# Nanobody edits against a bacterial UDP-glucose dehydrogenase

The target is a UDP-glucose dehydrogenase from Bacillaceae, possibly just one domain of the enzyme. The site spans several strands, an adjoining loop and a helix, and mixes hydrophobic side chains with charged, mostly acidic ones. All structures and binding effects here are computed and have yet to be confirmed by experiment.

Target sequence: MPEYVITRLMQVLNESGKALRGSKIAILGVAYKKDIDDVRESPVLKIIELLEQHGADYTVVDPYVASFRSCDRMVETVPMSKELLNEADLVLVTTDHSDFDYQMIAQESQVIFDTRNALKDVQRPNIYRKL

Starting nanobody (VHH) sequence: QVQLQESGGGLVQAGGSLRLSCAAAGRTLSTYNMGWFRQAPGKEREFVGTMPYPGGRTYYADSVKGRFIISRDNAKNTVYLQMNSLKPEDTAVYYCAASLFIGLRYGRADYWGQGTQVTVSS

The predicted pose of the binder on its target:
């Protein structure tokens, strides 16, 4: 369902008057499952490919994965920071790692698209969820 | 807000060396990807090299590989470009850039320095 995610990202960004092209996307998680370091079969690899095709910029945060191969290159993950959450036009939650600080993510992000119900206990208007 | 200031540019003879500095104010650079770019008169700005956050892999343009070295001193909040074996075609304004996002290698960044002139004479 990576194509669904891209369509939703465009819809969500449009509500704040932004196009996907030129947008800065912080991707939280690349591991296939929570709290592991395996990226095989991760839908995030296709999502990244589609983001690049649409001219979006991105970075990836995953405390269990230091780097992974995507789009014929190695992509290195970065540590979480408030600066990253603030600077991202959209924060995309793709893996619900237990050690993410979901209250801080909700508080510091401009807009969040949550594909894993990771922020199920957080009530904020900036959180968009998968249908 | 991050403010970047390059220094260390100047006139040098071919074969010489220069070290450029990029000092940051406002925030620490420890989590930022740092890049060097240059623009010669009448040309598009071009990629020179990037150093991701500490521990990441540094990348260089083919035209400078083996001659230029990027380094970082987080205690001084400063990034360096050591330029060795300089050639007249290295003449350009050199820019430092910072980004939290992967597109820095393609010139996509919110934070840029004002530039420092490097002139390599024959």
């Amino acid at each position: 369902m990576p194509e669904y995610v891209i369509t939703r990202l465009m819809q969500v960004l449009n509500e704040s008057g932004k196009a996907l092209r030129g947008s800065k996307i912080a991707i939280l998680g690349v591991a296939y499952k929570k709290d592991i370091d395996d990226v095989r079969e991760s839908p995030v690899l296709k999502i990244i490919e589609l983001l690049e095709q649409h001219g979006a910029d991105y970075t990836v945060v995953d405390p269990y994965v230091a780097s992974f191969r995507s789009c014929d290159r190695m992509v290195e993950t970065v540590p979480m920071s408030k600066e990253l959450l603030n600077e991202a036009d959209l924060v995309l939650v793709t893996t619900d790692h237990s050690d993410f600080d979901y209250q801080m993510i909700a508080q510091e992000s401009q807009v969040i698209f949550d594909t894993r119900n990771a922020l199920k206990d957080v009530q904020r208007p900036n959180i968009y969820r998968k249908l | 807000q991050v403010q970047l200031q390059e220094s260390g540019g100047g006139l040098v003879q071919a074969g010489g060396s220069l070290r450029l500095s990029c000092a940051a104010a406002g925030r620490t650079l420890s989590t930022y990807n740092m890049g060097w770019f240059r623009q010669a008169p009448g040309k598009e700005r071009e990629f020179v090299g990037t150093m991701p956050y500490p521990g990441g892999r540094t990348y260089y343009a083919d035209s400078v590989k083996g001659r230029f070295i990027i380094s970082r001193d987080n205690a001084k909040n400063t990034v360096y470009l050591q330029m060795n074996s300089l050639k007249p075609e290295d003449t350009a304004v050199y820019y430092c850039a910072a980004s939290l996002f992967i597109g820095l290698r393609y010139g996509r960044a919110d934070y840029w320095g004002q530039g420092t002139q490097v002139t390599v004479s024959s």

Numbering is sequential along each chain, with no antibody scheme applied. Edits are always in the binder, and each variant is compared with its parent, the best design so far.

## 1. F101I + G103H + Y111F

In CDR3, F101 packs against target K24, D57, Y58, T59, L84, E87 and A88. The backbone of G103 hydrogen-bonds to target D57, and Y111 to target E87 as a side-chain partner. With these edits, would predicted binding get stronger?

No, it is predicted to weaken greatly, and no reliable pose emerges. Losing a ring, adding bulk at a glycine and removing a hydroxyl could each contribute.

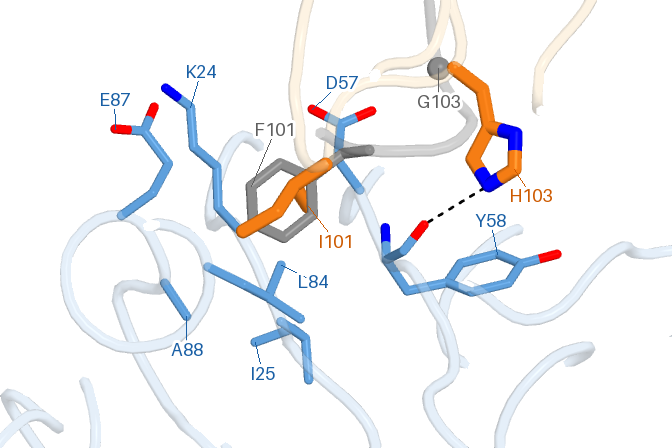
F101I + G103H near target K24, D57, Y58, L84 and E87, with old side chains gray, new ones orange and target residues blue. The close-ups each come from a single predicted structure, whose polar contacts are dashed; the text goes by what most predictions agree on, which may be fewer bonds.

## 2. D110S

D110 in CDR3 forms a salt bridge with target K24 but also lies near the like charge of target E87. Does the edit favour or disfavour complex formation?

Neither; predicted formation is about the same, and the parent stays. Serine only grazes both residues, so the lost attraction and the relieved repulsion may cancel.

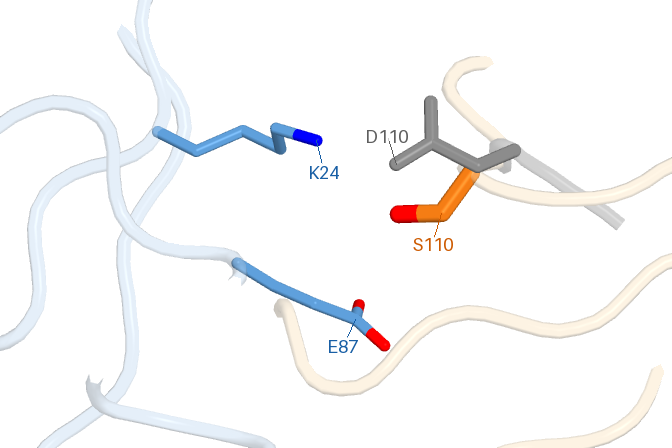
D110S beside target K24 and E87.

## 3. M34V + I102L + D110S

M34 in CDR1 has no lasting target contact, and D110 pairs with target K24. I102 in CDR3 hydrogen-bonds through its backbone to target D57 and the Y58 backbone, and packs against Y58 and V75. Would this variant bind better or worse than the parent?

Better, by prediction, and it becomes the parent. L102 keeps the backbone bonds and trades target V75 for T59. Binder F101 gains contact with target A26, while binder L100 loses its backbone bond to T59. V34 makes no steady contact, and S110 makes very little.

Leucine may let the loop settle more snugly. D110S alone was neutral, but neither of the other edits is isolated, so the credit stays open.

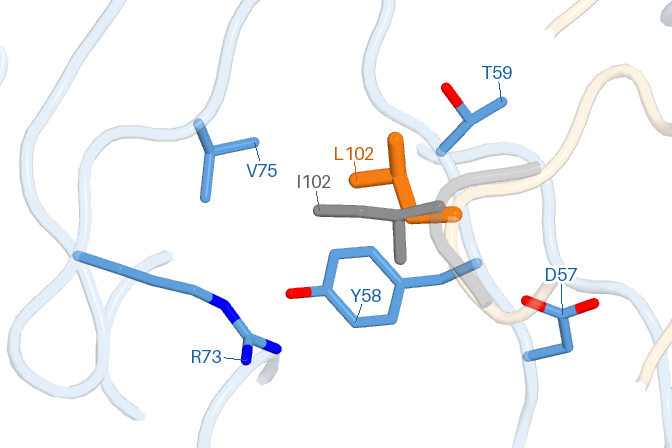
I102L with target D57, Y58, T59, R73 and V75.

## 4. F101W

F101 now sits among target K24, I25, A26, D57, Y58, T59, L84, E87 and A88. If the binder carried tryptophan here, would its binding strengthen?

No, the prediction is far weaker binding. W101 touches the same residues and adds a hydrogen bond to E87. However, binder R27 loses its salt bridge to target E87, and binder L102 and R108 lose their packing on target T59 and D57, respectively. The larger ring probably fits only at its neighbours' expense.

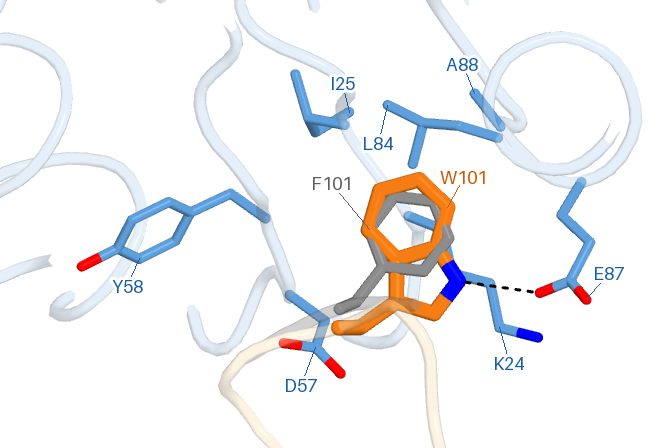
F101W among target K24, I25, D57, Y58, L84, E87 and A88.

## 5. G55I + L102G + Y106D

Binder G55 in CDR2 has no steady contact. L102 packs against target Y58 and T59 and makes backbone bonds to D57 and Y58, while Y106 in CDR3 hydrogen-bonds to target R73. Is complex formation favoured or disfavoured?

Strongly disfavoured in the model. G102 retains only the backbone bond to Y58, and neither I55 nor D106 holds a contact. Binder R108 gains a salt bridge to target D57. Lost packing and a floppier loop are plausible causes, though the edits cannot be separated.

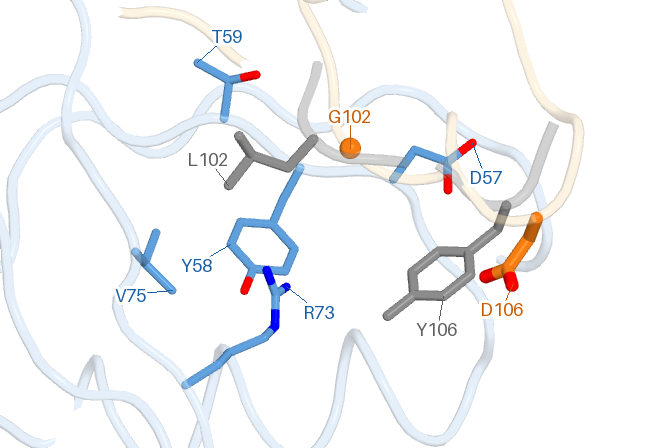
L102G + Y106D near target D57, Y58, T59, R73 and V75.

## 6. Y53T + S99T + G103R

Y53 in CDR2 rests on target V78 and P79. In CDR3, S99 brushes target D57, to which the G103 backbone hydrogen-bonds. Would the variant bind better or worse?

Far worse, according to the prediction, and the pose shifts. R103 keeps the D57 bond and reaches the backbones of target E52 and A56, and T99 bonds to target E87. T53 loses its packing, while binder R27 and Y32 both give up their bonds to E87, with R27 turning to target E83. The new polar contacts apparently fail to make up for the old arrangement.

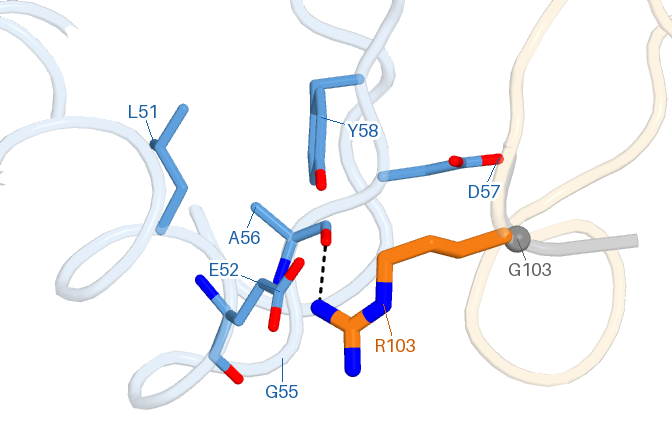
G103R with target L51, E52, G55, A56, D57 and Y58.

## 7. L100D

L100 in CDR3 packs against E83, L84 and E87 on the target helix. Would aspartate here strengthen binding?

No, predicted binding weakens sharply, with no dependable pose. The edit puts a negative charge near two glutamates and removes the hydrophobic partner of L84, and both are likely to hurt.

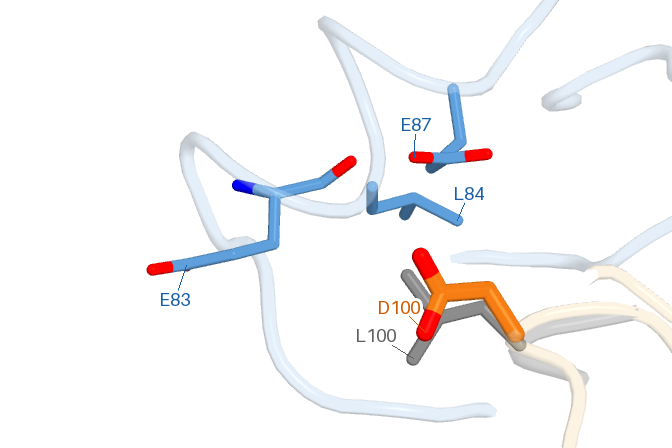
L100D beside target E83, L84 and E87.

## 8. Y32W + R57Y + F101I

Y32 in CDR1 hydrogen-bonds to target E87, and binder R57 in CDR2 has no steady contact in this parent. F101 fills the pocket between the target's strands and helix. Do these edits favour or disfavour the complex?

They are predicted to disfavour it heavily, and the binder finds no convincing pose. F101I also appears in variant 1, which fared similarly. That makes it a suspect, although it is not tested alone.

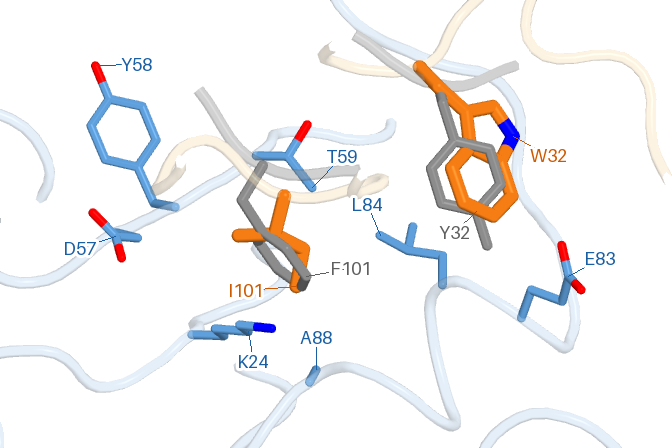
F101I + Y32W near target K24, D57, Y58, T59, E83, L84 and A88.

## 9. F101G

The F101 ring lies against target I25, A26 and L84, among others. Would a glycine variant bind better or worse than the parent?

Far worse in the calculation, with no trustworthy pose. Removing the side chain presumably empties the pocket and loosens CDR3.

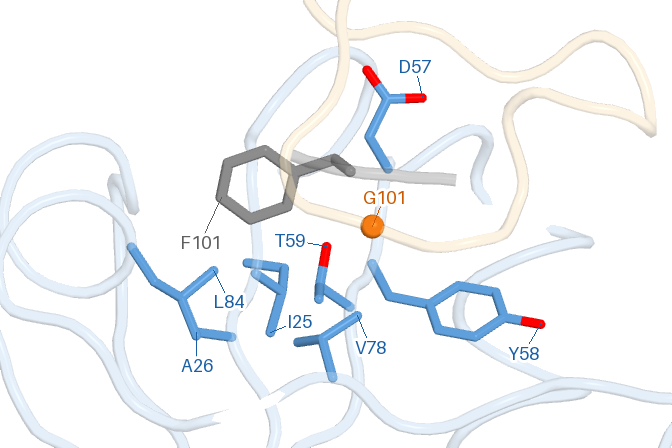
F101G with target I25, A26, D57, Y58, T59, V78 and L84.

## 10. F101R

F101 also touches the acidic target residues D57 and E87, as well as K24. With arginine in its place, would binding get stronger?

No, it is expected to become much weaker, and the model settles on no clear pose. Despite the acids nearby, the pocket seems to need a nonpolar ring. Burying a charge is costly, and K24 may repel it.

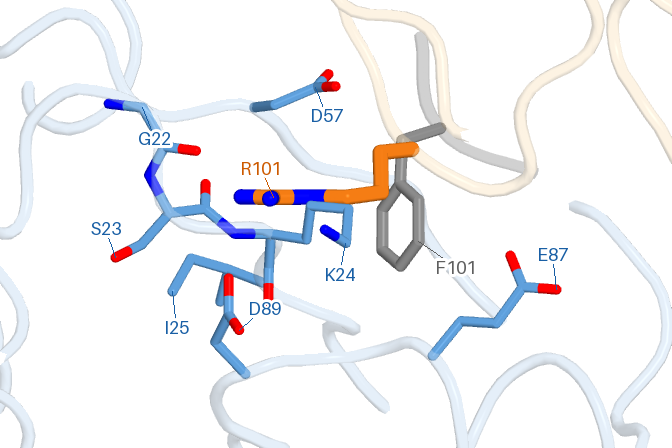
F101R, laid onto the parent's pose, near target K24, I25, D57, E87 and D89.

## 11. G103K

G103 meets target D57 through a backbone hydrogen bond. Does lysine here favour or disfavour complex formation?

It is predicted to disfavour it. K103 keeps that bond, packs on D57 and forms a salt bridge with target E52. Meanwhile binder L102 loses its packing on target T59, and binder R108 its packing on D57. A side chain here may crowd the loop or restrict a backbone shape that glycine allows, and an exposed salt bridge often repays little.

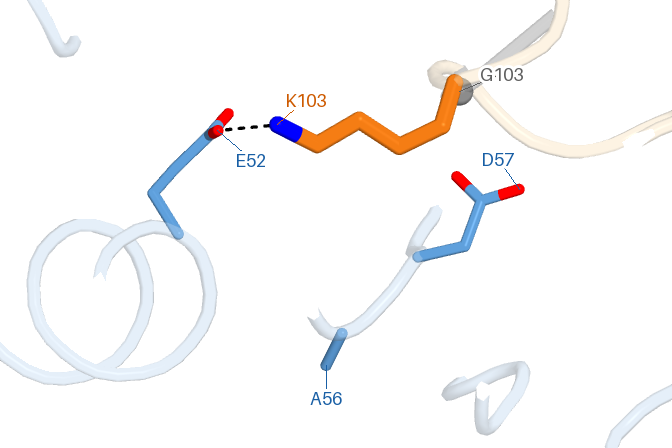
G103K with target E52, A56 and D57.

## 12. F101Y

F101 is enclosed by the target's strands and by its helix residues L84 and E87. Would a variant with one added hydroxyl bind better or worse?

Far worse, the model predicts. Y101 hydrogen-bonds to the backbones of target L84 and A88 but stops packing on L84 and E87. Binder L100 and S110 gain hydrogen bonds, yet binder Y32 and L100 lose contact with target E87, and binder L102 loses its bond to target D57. As with tryptophan, a larger, more polar ring seems to unsettle the surrounding interface.

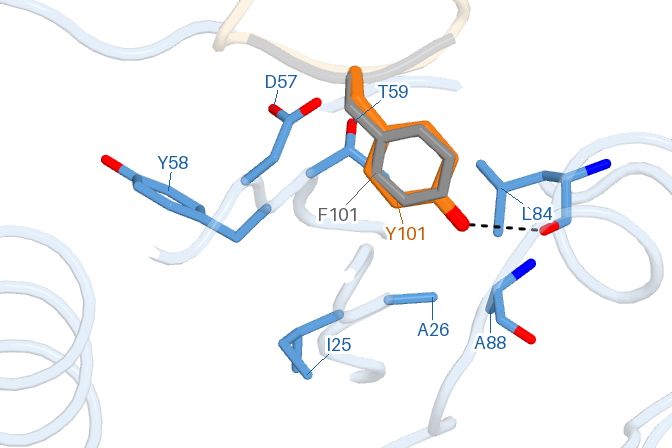
F101Y among target I25, A26, D57, Y58, T59, L84 and A88.

## 13. Y32R + Y53F + G103L

Y32 bonds to target E87, Y53 packs against target V78 and P79, and the G103 backbone bonds to target D57. If the binder carried these edits, would binding strengthen?

No, a large drop is predicted. R32 pairs with target E83, F53 has no lasting contact, and L103 loses the D57 bond. At target E87, binder S110 gains a hydrogen bond, but the binder's R27 salt bridge and Y111 packing disappear. The result fits a preference for glycine at 103, though any of the edits could contribute.

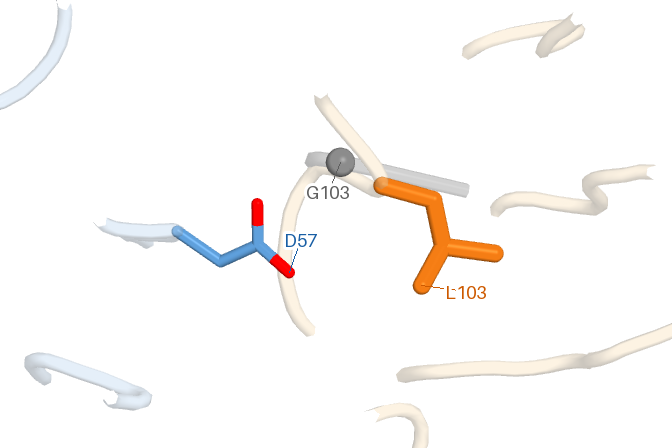
G103L beside target D57.

## 14. R57K

Binder R57 bonded to target E76 through its backbone in the starting design but has no steady contact in the parent. Is complex formation favoured or disfavoured by lysine?

Neither; the prediction is essentially unchanged, and the parent stays. K57 keeps the charge and likewise holds no contact, so the target probably has little to distinguish.

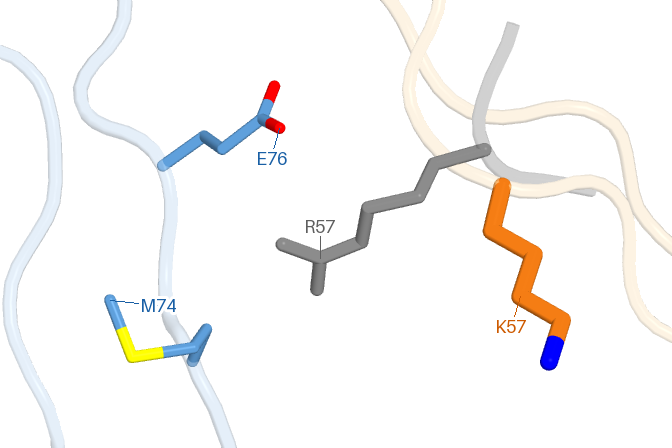
R57K near target M74 and E76.

## 15. P52L

P52 in CDR2 makes no lasting contact with the target. Would the leucine variant bind better or worse than the parent?

Better, by prediction, and the edit is kept. L52 also stays clear of the target, but the backbone of binder G55 gains a hydrogen bond to target E76, while binder Y53 lets go of target V78. The effect appears indirect, perhaps because replacing a rigid proline lets CDR2 take a more suitable shape.

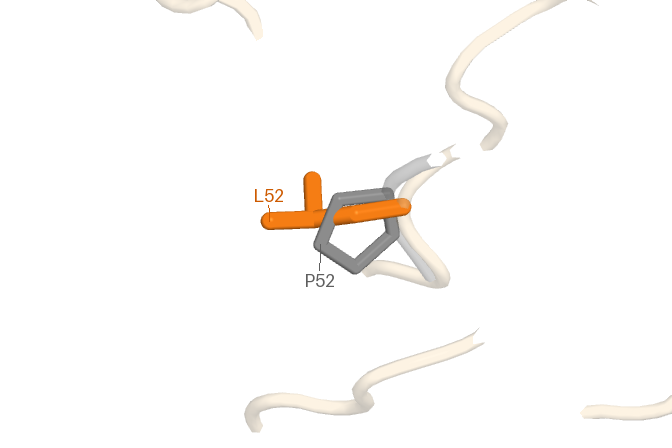
P52L, with no target residue close enough to be drawn.

## What this target wants from a binder

The best design carries M34V + P52L + I102L + D110S. It is predicted to bind far better than the start, with a confidently modelled interface.

Final sequence: QVQLQESGGGLVQAGGSLRLSCAAAGRTLSTYNVGWFRQAPGKEREFVGTMLYPGGRTYYADSVKGRFIISRDNAKNTVYLQMNSLKPEDTAVYYCAASLFLGLRYGRASYWGQGTQVTVSS

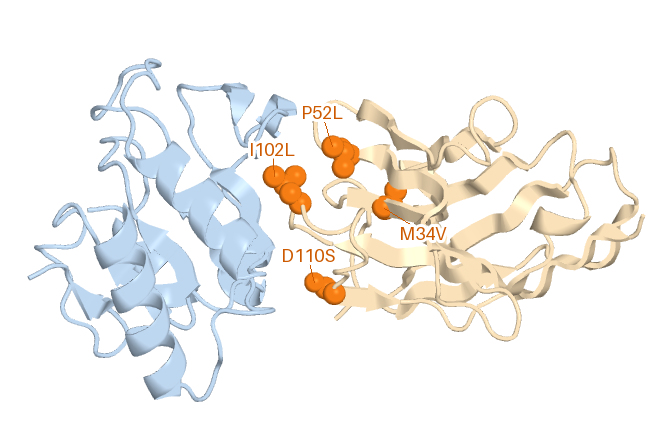
The final complex, with the target pale blue, the binder pale orange and the side chains that differ from the start as orange spheres.

The predictions favour an interface carried by binder positions 100 to 103. Phenylalanine at 101 fills the pocket between the strands and helix, and every replacement tried, whether smaller, larger or charged, fares far worse. Position 100 suits a hydrophobic side chain against target L84. Leucine at 102 packs on target Y58 and T59 while its backbone pairs with that strand, and glycine is preferred at 103.

Around this core, the best design holds target E87 with binder R27, Y32 and Y111, and target P79 with binder Y53, although none of these is tested alone. Binder positions 57 and 110 tolerate the swaps tried, and leucine at 52 is favoured over proline despite making no contact.

The models argue against an acid facing target E83 and E87, against bulk at binder 103, and against adding hydrogen bonds or salt bridges at the cost of the core's fit.